Scientist: The target is a putative restriction endonuclease domain-containing protein from Planosporangium.

Target sequence: MTMTESLVPPSAGWTVDDLYQLPDIGVRYELFDGSLLVSPAPALRHVRATTLLRNLLLTQAPRDLMIVEGAGVTIHSRRTYFIPDLCVIRAVSLDKDTDQLDQDDMLLAVEVLSPSNPGNDLVLKRHYYASGGIPQYWIVDPKARRLTVLTLDGDSYADRAVVEPGQVWQSEEPFPLAIDPADFL

Starting minibinder: SAIDRLREALISLAEKYGYPASTLEEQLRQLLDAAKDSYGFDPSDLNEDIKEIVEEYKRRQRR

Computed backbone of the complex, before any changes:
């Protein structure tokens, strides 16, 4: 498990602009309150789950919504920046001449767990996505073969559903959809 | 090289924010470990390079 032992940077902390100074070394750079979070490249099982889920959502999404991989989102400030594995946004949000989304652009964030840092997705990102007002958060667990659907209830998420292969989950949010984890896990 | 590019960026950010050398070392080791398979290097081969970078930053802090 890779964790930053360091500690809050001095008063300002890092911003997304500081991440642009870092070289492309095949890792994911994220920020929470100015603190750097680094993740290695995902394993093929993670990539497969992400790709198949994206395809399933894309076939059902209305034309004014987009299913996007690897787009980063700032939450509350440029000092908190995450890159969900998938997100659902309004198509017009991609017309912006910027390198990142803000929290109001995102209708759904999806994180596919990896064995290295599941706590980031289960605790850290659950907190920040909720405080950012992102209406839904999905946690995909390839090891357990499970989809957990979280919906915003005030300033935190409530568990809406836990879906396993062979169960069809139907929802009107973020758009009318039906999915079975057997088709991507 | 990846460590040379990281050196310049990480020292610059460490100076900008004034954090301790131990933080720089931890970040550098975490970044290299996270990147090792993608770049095809063994982080243990870079221990002296890491120490050199950390000592350079320490020298700059003393100015």
């Amino acid at each position: 498990m890779t964790m930053t032992e360091s500690l809050v940077p001095p008063s300002a902390g890092w911003t997304v602009d500081d991440l642009y100074q870092l070289p492309d070394i095949g890792v994911r750079y994220e920020l929470f309150d100015g603190s750097l979070l680094v993740s290695p490249a995902p394993a093929l099982r993670h990539v497969r789950a992400t790709t198949l889920l994206r395809n399933l959502l894309l076939t059902q999404a209305p034309r004014d919504l987009m299913i996007v991989e690897g787009a980063g989102v700032t939450i509350h400030s440029r000092r908190t920046y995450f890159i969900p594995d998938l997100c659902v946004i309004r198509a017009v949000s991609l017309d912006k001449d910027t390198d990142q989304l803000d929290q109001d652009d995102m209708l759904l964030a999806v994180e596919v767990l990896s064995p290295s840092n599941p706590g980031n997705d289960l605790v850290l990102k659950r907190h920040y996505y909720a405080s950012g007002g992102i209406p839904q958060y999905w946690i995909v667990d390839p090891k357990a073969r499970r989809l957990t659907v979280l919906t915003l209830d005030g300033d935190s998420y409530a568990d809406r559903a836990v879906v396993e292969p062979g169960q069809v989950w139907q929802s009107e949010e973020p758009f009318p959809l039906a999915i079975d984890p057997a088709d991507f896990l | 090289s990846a460590i040379d590019r990281l050196r310049e960026a990480l020292i610059s950010l460490a100076e900008k924010y004034g954090y301790p050398a131990s933080t720089l070392e931890e970040q550098l080791r975490q970044l290299l470990d996270a990147a090792k398979d993608s770049y095809g290097f063994d982080p243990s081969d870079l221990n002296e390079d890491i120490k050199e970078i950390v000592e350079e930053y320490k020298r700059r802090q003393r100015r």

All structures and binding outcomes here are computed predictions, not measurements.

The first variant combines L13I, Y17H and Q27N in the binder. Leu13 touches the target's Trp14, Asp18 and Leu22. Tyr17 lies along the target's Pro10 and Ala12 to Trp14, hydrogen-bonding to Asp18 and the Gly13 backbone, while Gln27 grazes Trp14. What happens?

Colleague: Predicted binding is essentially unchanged, so the starting design remains the baseline. Ile13 adds the target's Gln21, His17 keeps both hydrogen bonds and adds a backbone one to Ser11, and Asn27 stays marginal. The swaps may each be tolerated, or may offset one another.

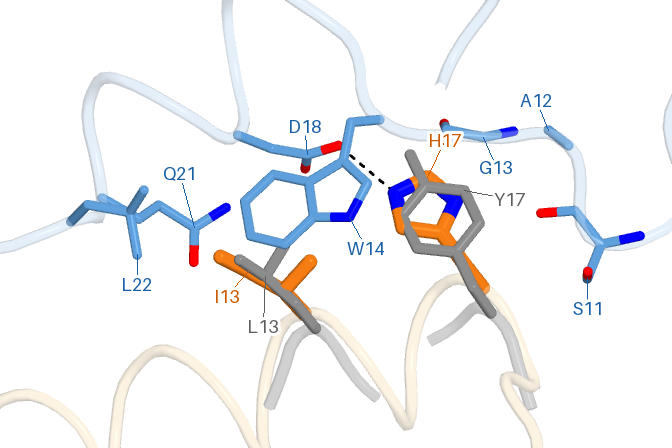
Y17H and L13I near the target's Trp14, Asp18 and Leu22, with old side chains gray, new ones orange and target residues blue. Throughout, dashed lines are the polar contacts of just the one model drawn; the description keeps to bonds found in a majority of the models.

Scientist: What about L6Q? In the binder's first helix, Leu6 rests against the target's Pro23 and Ile25.

Colleague: The variant is a far poorer predicted binder, with no reliable placement on the target. Those partners are nonpolar, so a polar amide probably suits them badly.

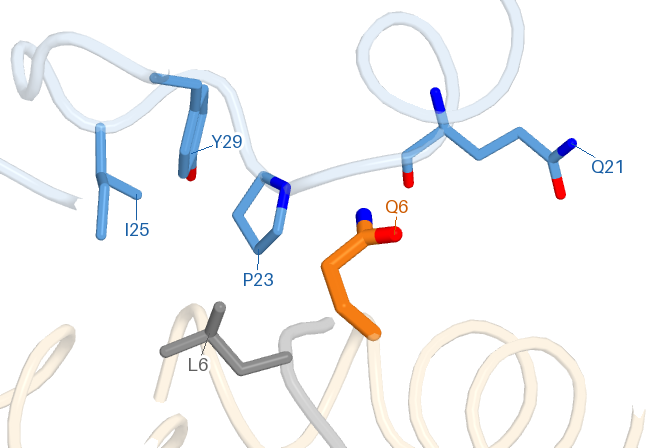
L6Q beside the target's Pro23 and Ile25.

Scientist: And L13F, where the binder's leucine meets the target's Trp14, Asp18 and Leu22?

Colleague: It is predicted to impair binding severely, leaving the docking uncertain. Since isoleucine is accommodated in the first variant, the likely problem is the ring's bulk.

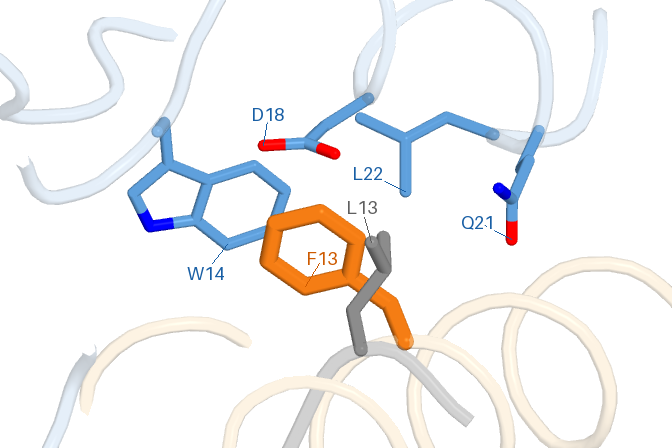
L13F among the target's Trp14, Asp18, Gln21 and Leu22.

Scientist: Tyr19, in the loop after the binder's first helix, leans on the target's Pro10 and Trp14. How does Y19Q fare?

Colleague: It makes a far better predicted binder and becomes the baseline. Gln19 hydrogen-bonds to the target's Trp14. The binder's Leu10, Leu13 and Gln27 gain contacts with Trp14, Gln21 and Leu36, respectively, though Leu13 loses Leu22 and Tyr17 loses its Gly13 bond. A slimmer, polar side chain may let the binder settle more closely around the tryptophan.

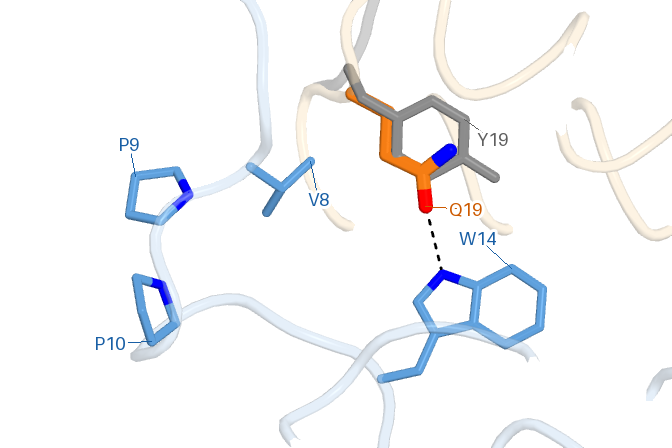
Y19Q near the target's Pro10 and Trp14.

Scientist: Next come Q27R, L31R and A34F together, in the binder's second helix. Gln27 touches the target's Trp14 and Leu36, Leu31 meets Tyr29, Leu36 and Val38, and Ala34 sits against Val27 and Val38 to Pro40.

Colleague: This variant is a much poorer predicted binder, and its position is unresolved. Two charges and a large ring on a mostly nonpolar surface could each contribute, but this variant cannot separate them.

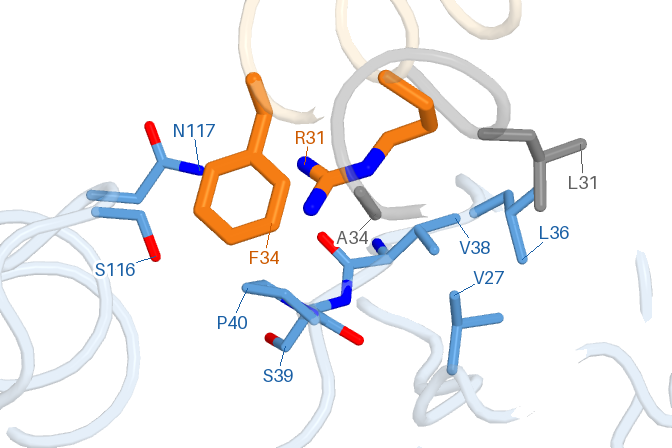
L31R and A34F, overlaid on the earlier design's pose, near the target's Val27, Leu36, Val38 and Pro40.

Scientist: What does Y17Q do? The binder's Tyr17 now covers the target's Ala12 to Trp14 and hydrogen-bonds to Asp18.

Colleague: The swap is predicted to impair binding sharply, and no dependable arrangement emerges. Glutamine can donate hydrogen bonds but lacks the flat ring that tyrosine and histidine share, which may be what this site needs.

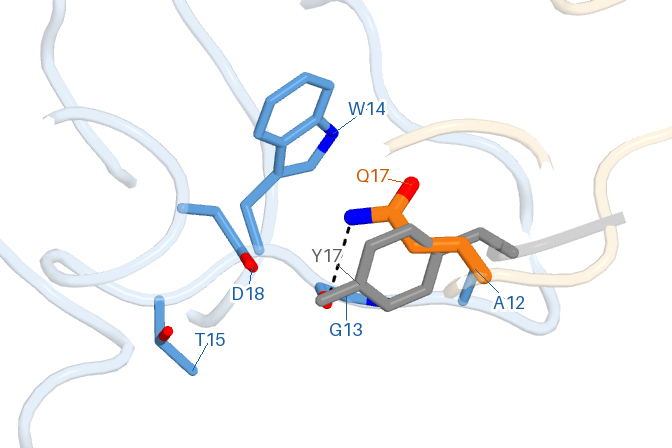
Y17Q beside the target's Gly13, Trp14 and Asp18.

Scientist: What about L31R alone, replacing the binder's leucine against the target's Tyr29, Leu36 and Val38?

Colleague: That is a far poorer predicted binder, with no trustworthy docking. Burying a charge in this hydrophobic patch is probably costly. It could account for the triple swap's result, though that doesn't clear the other two.

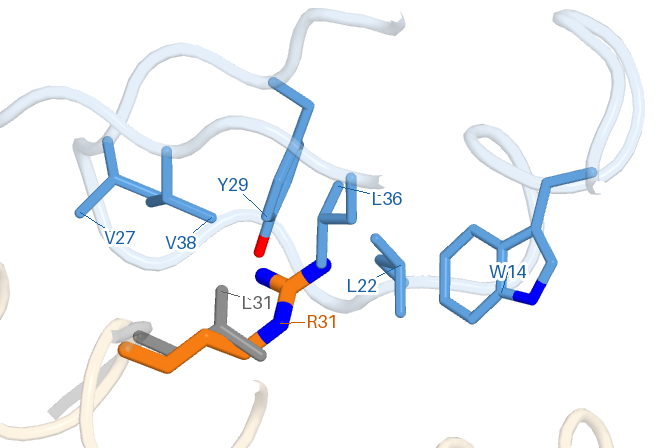
L31R, overlaid on the earlier design's pose, near the target's Tyr29, Leu36 and Val38.

Scientist: Back in the binder's loop, Gln19 hydrogen-bonds to the target's Trp14. How does Q19W compare?

Colleague: It is predicted to impair binding greatly. Trp19 touches the target's Ala12 and Trp14, but the hydrogen bond goes. The binder's Ala9, Leu13 and Tyr17 also lose contacts, although Arg5 gains a bond to the target's Asp24 backbone. As with tyrosine, a large ring here seems to hinder the neighboring fit.

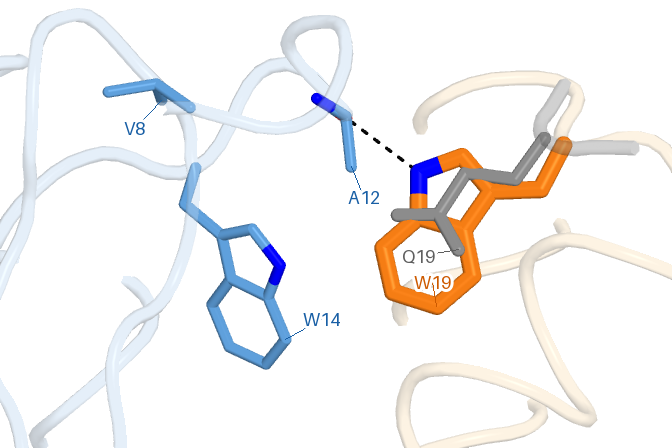
Q19W near the target's Val8, Ala12 and Trp14.

Scientist: The binder's Gln30 lies against the target's Leu37 and Val38 and hydrogen-bonds to the backbone of Leu36 and Val38. What comes of Q30W?

Colleague: A much poorer predicted binder. Trp30 only brushes those two backbone partners, and both bonds disappear. Glutamine's amide can both donate and accept hydrogen bonds along an exposed strand edge, a pairing tryptophan cannot reproduce.

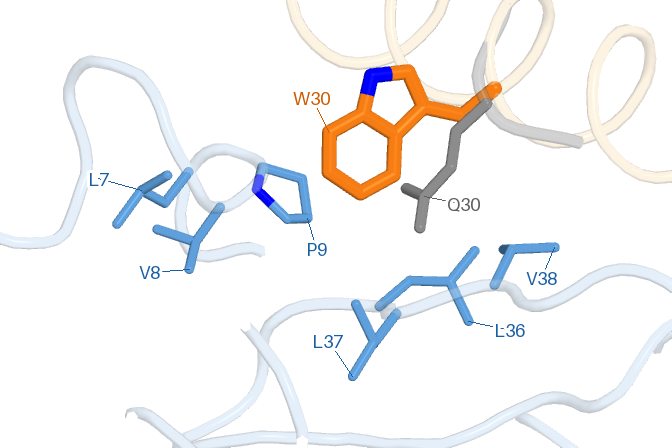
Q30W alongside the target's Leu36, Leu37 and Val38.

Scientist: And Q27K, where the binder's glutamine contacts the target's Trp14 and Leu36?

Colleague: This swap is predicted to impair binding heavily. Lys27 makes only glancing contact with them. The binder's Leu10 comes away from Trp14, Gln19 loses its hydrogen bond, and Gln30 loses the one to Leu36. A positive charge here may unsettle the surrounding network.

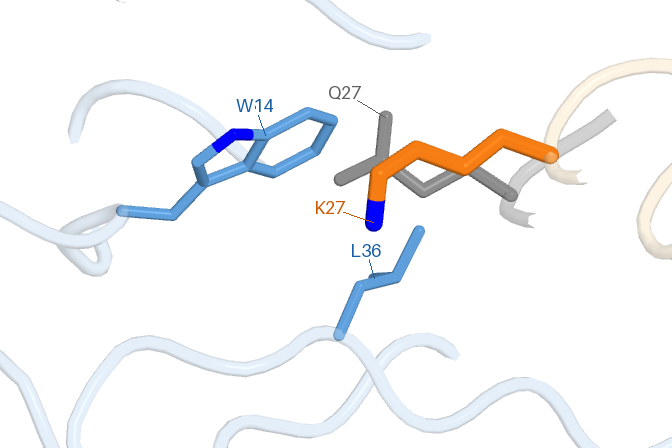
Q27K next to the target's Trp14 and Leu36.

Scientist: Lys16, in the binder's first helix, forms a salt bridge with the target's Asp18. What happens with K16M?

Colleague: The variant is a far poorer predicted binder and has no well-defined position. Methionine is similarly long but uncharged, which points to the lost salt bridge.

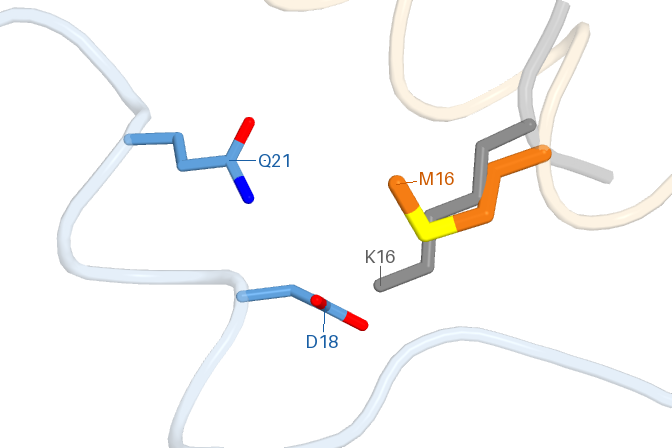
K16M near the target's Asp18 and Gln21.

Scientist: How about L31I, at the binder's contact with the target's Tyr29, Leu36 and Val38?

Colleague: It is predicted to improve binding, and joins Y19Q in the baseline. Ile31 keeps the same partners, while the binder's Leu6 loses the target's Ile25. The contacts don't explain the gain, though isoleucine's branching may fit this nonpolar patch better.

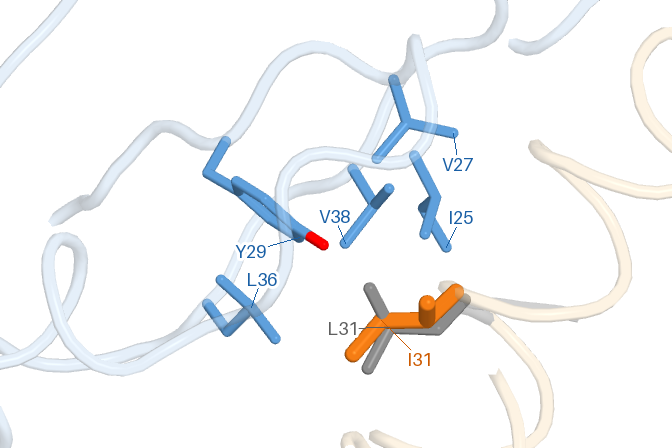
L31I among the target's Tyr29, Leu36 and Val38.

Scientist: Leu46, in the binder's third helix, has no lasting contact with the target. Does L46I matter?

Colleague: Predicted binding stays about level, and the baseline stands. Ile46 also stays clear of the target, as expected for a conservative swap away from the interface.

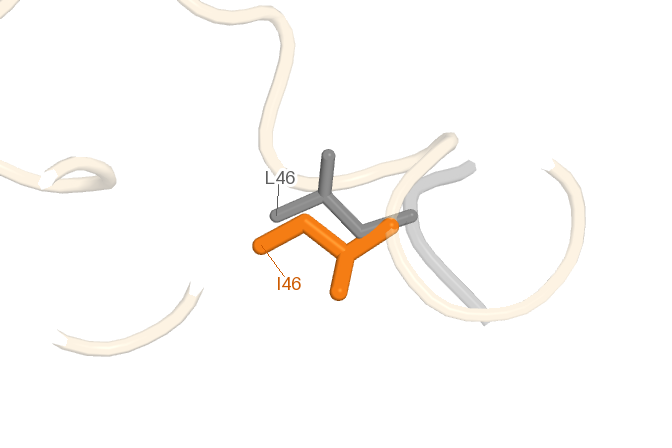
L46I, with no target residue close enough to draw.

Scientist: Now take R5A, L6M and K16F together. The binder's Arg5 and Leu6 both touch the target's Pro23, and Lys16 pairs with Asp18.

Colleague: They are predicted to impair binding substantially. Ala5 and Met6 still reach Pro23, but Phe16 finds no consistent partner. Given K16M, the missing salt bridge is the leading suspect, although the other swaps may contribute.

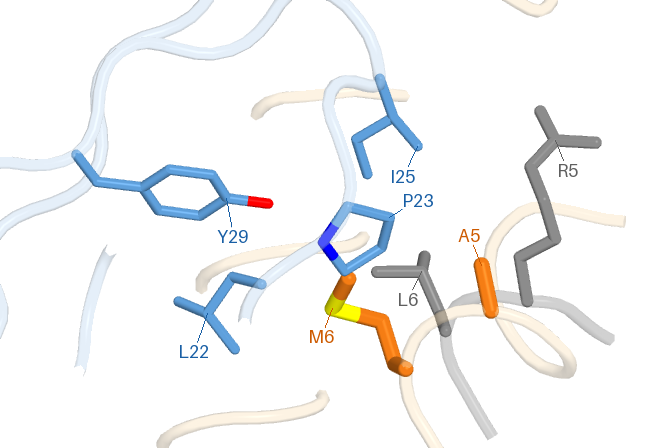
L6M and R5A near the target's Pro23 and Ile25.

Scientist: What about A2L, R5K and Y17H? The binder's Ala2 skims the target's Ile25, Arg5 touches Pro23, and Tyr17 covers Ala12 to Trp14 while bonding to Asp18.

Colleague: This variant is a better predicted binder, and all three swaps are kept. Leu2 rests against Ile25, and Lys5 retains Pro23. His17 touches Trp14 and hydrogen-bonds to Asp18 and the Ala12 backbone. The binder's Leu13 also regains the target's Leu22, and Tyr39 bonds to the Ile25 backbone. Fuller nonpolar contact and the added bonds may both help, but no single swap can be credited.

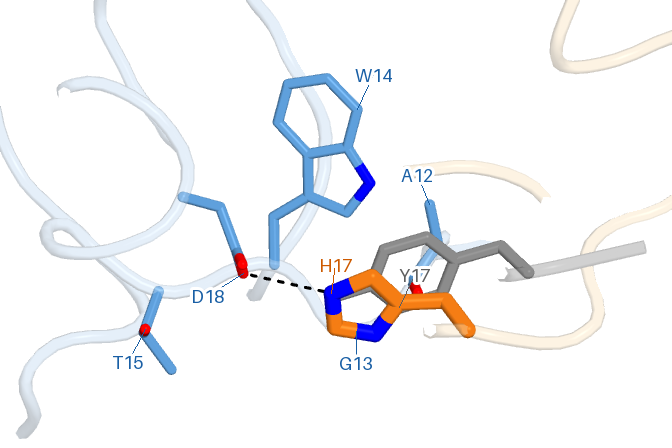
Y17H beside the target's Ala12, Trp14 and Asp18.

Scientist: Which design is best overall?

Colleague: That last one, carrying A2L, R5K, Y17H, Y19Q and L31I. It is a far better predicted binder than the starting design, with a confidently modelled interface.

Final sequence: SLIDKLREALISLAEKHGQPASTLEEQLRQILDAAKDSYGFDPSDLNEDIKEIVEEYKRRQRR

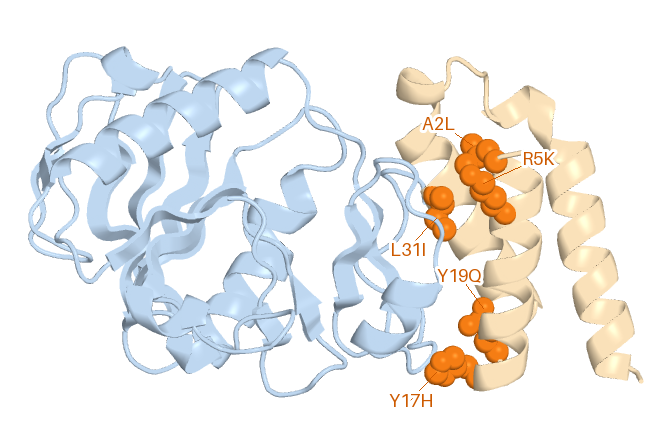
The final complex, with the target pale blue, the binder pale orange and side chains that differ from the start as orange spheres.

Scientist: So what does this target want from a binder?

Colleague: The predictions favor aliphatic side chains on its nonpolar patches: binder Leu2 and Leu6 at the target's Ile25 and Pro23, Leu10 and Leu13 at Trp14 and Leu22, and Ile31 at Tyr29, Leu36 and Val38.

Around these, they favor precise polar partners. Binder Lys16 pairs with the target's Asp18, and position 17 suits a hydrogen-bonding ring, histidine or tyrosine. Gln19 bonds to the target's Trp14, Gln30 bonds to the backbone of Leu36 and Val38, and neutral Gln27 sits against Trp14 and Leu36.

In the binder, they disfavor large rings at 13, 19 and 30, positive charge at 27 and 31, glutamine at 6 or 17, and loss of the charge at 16.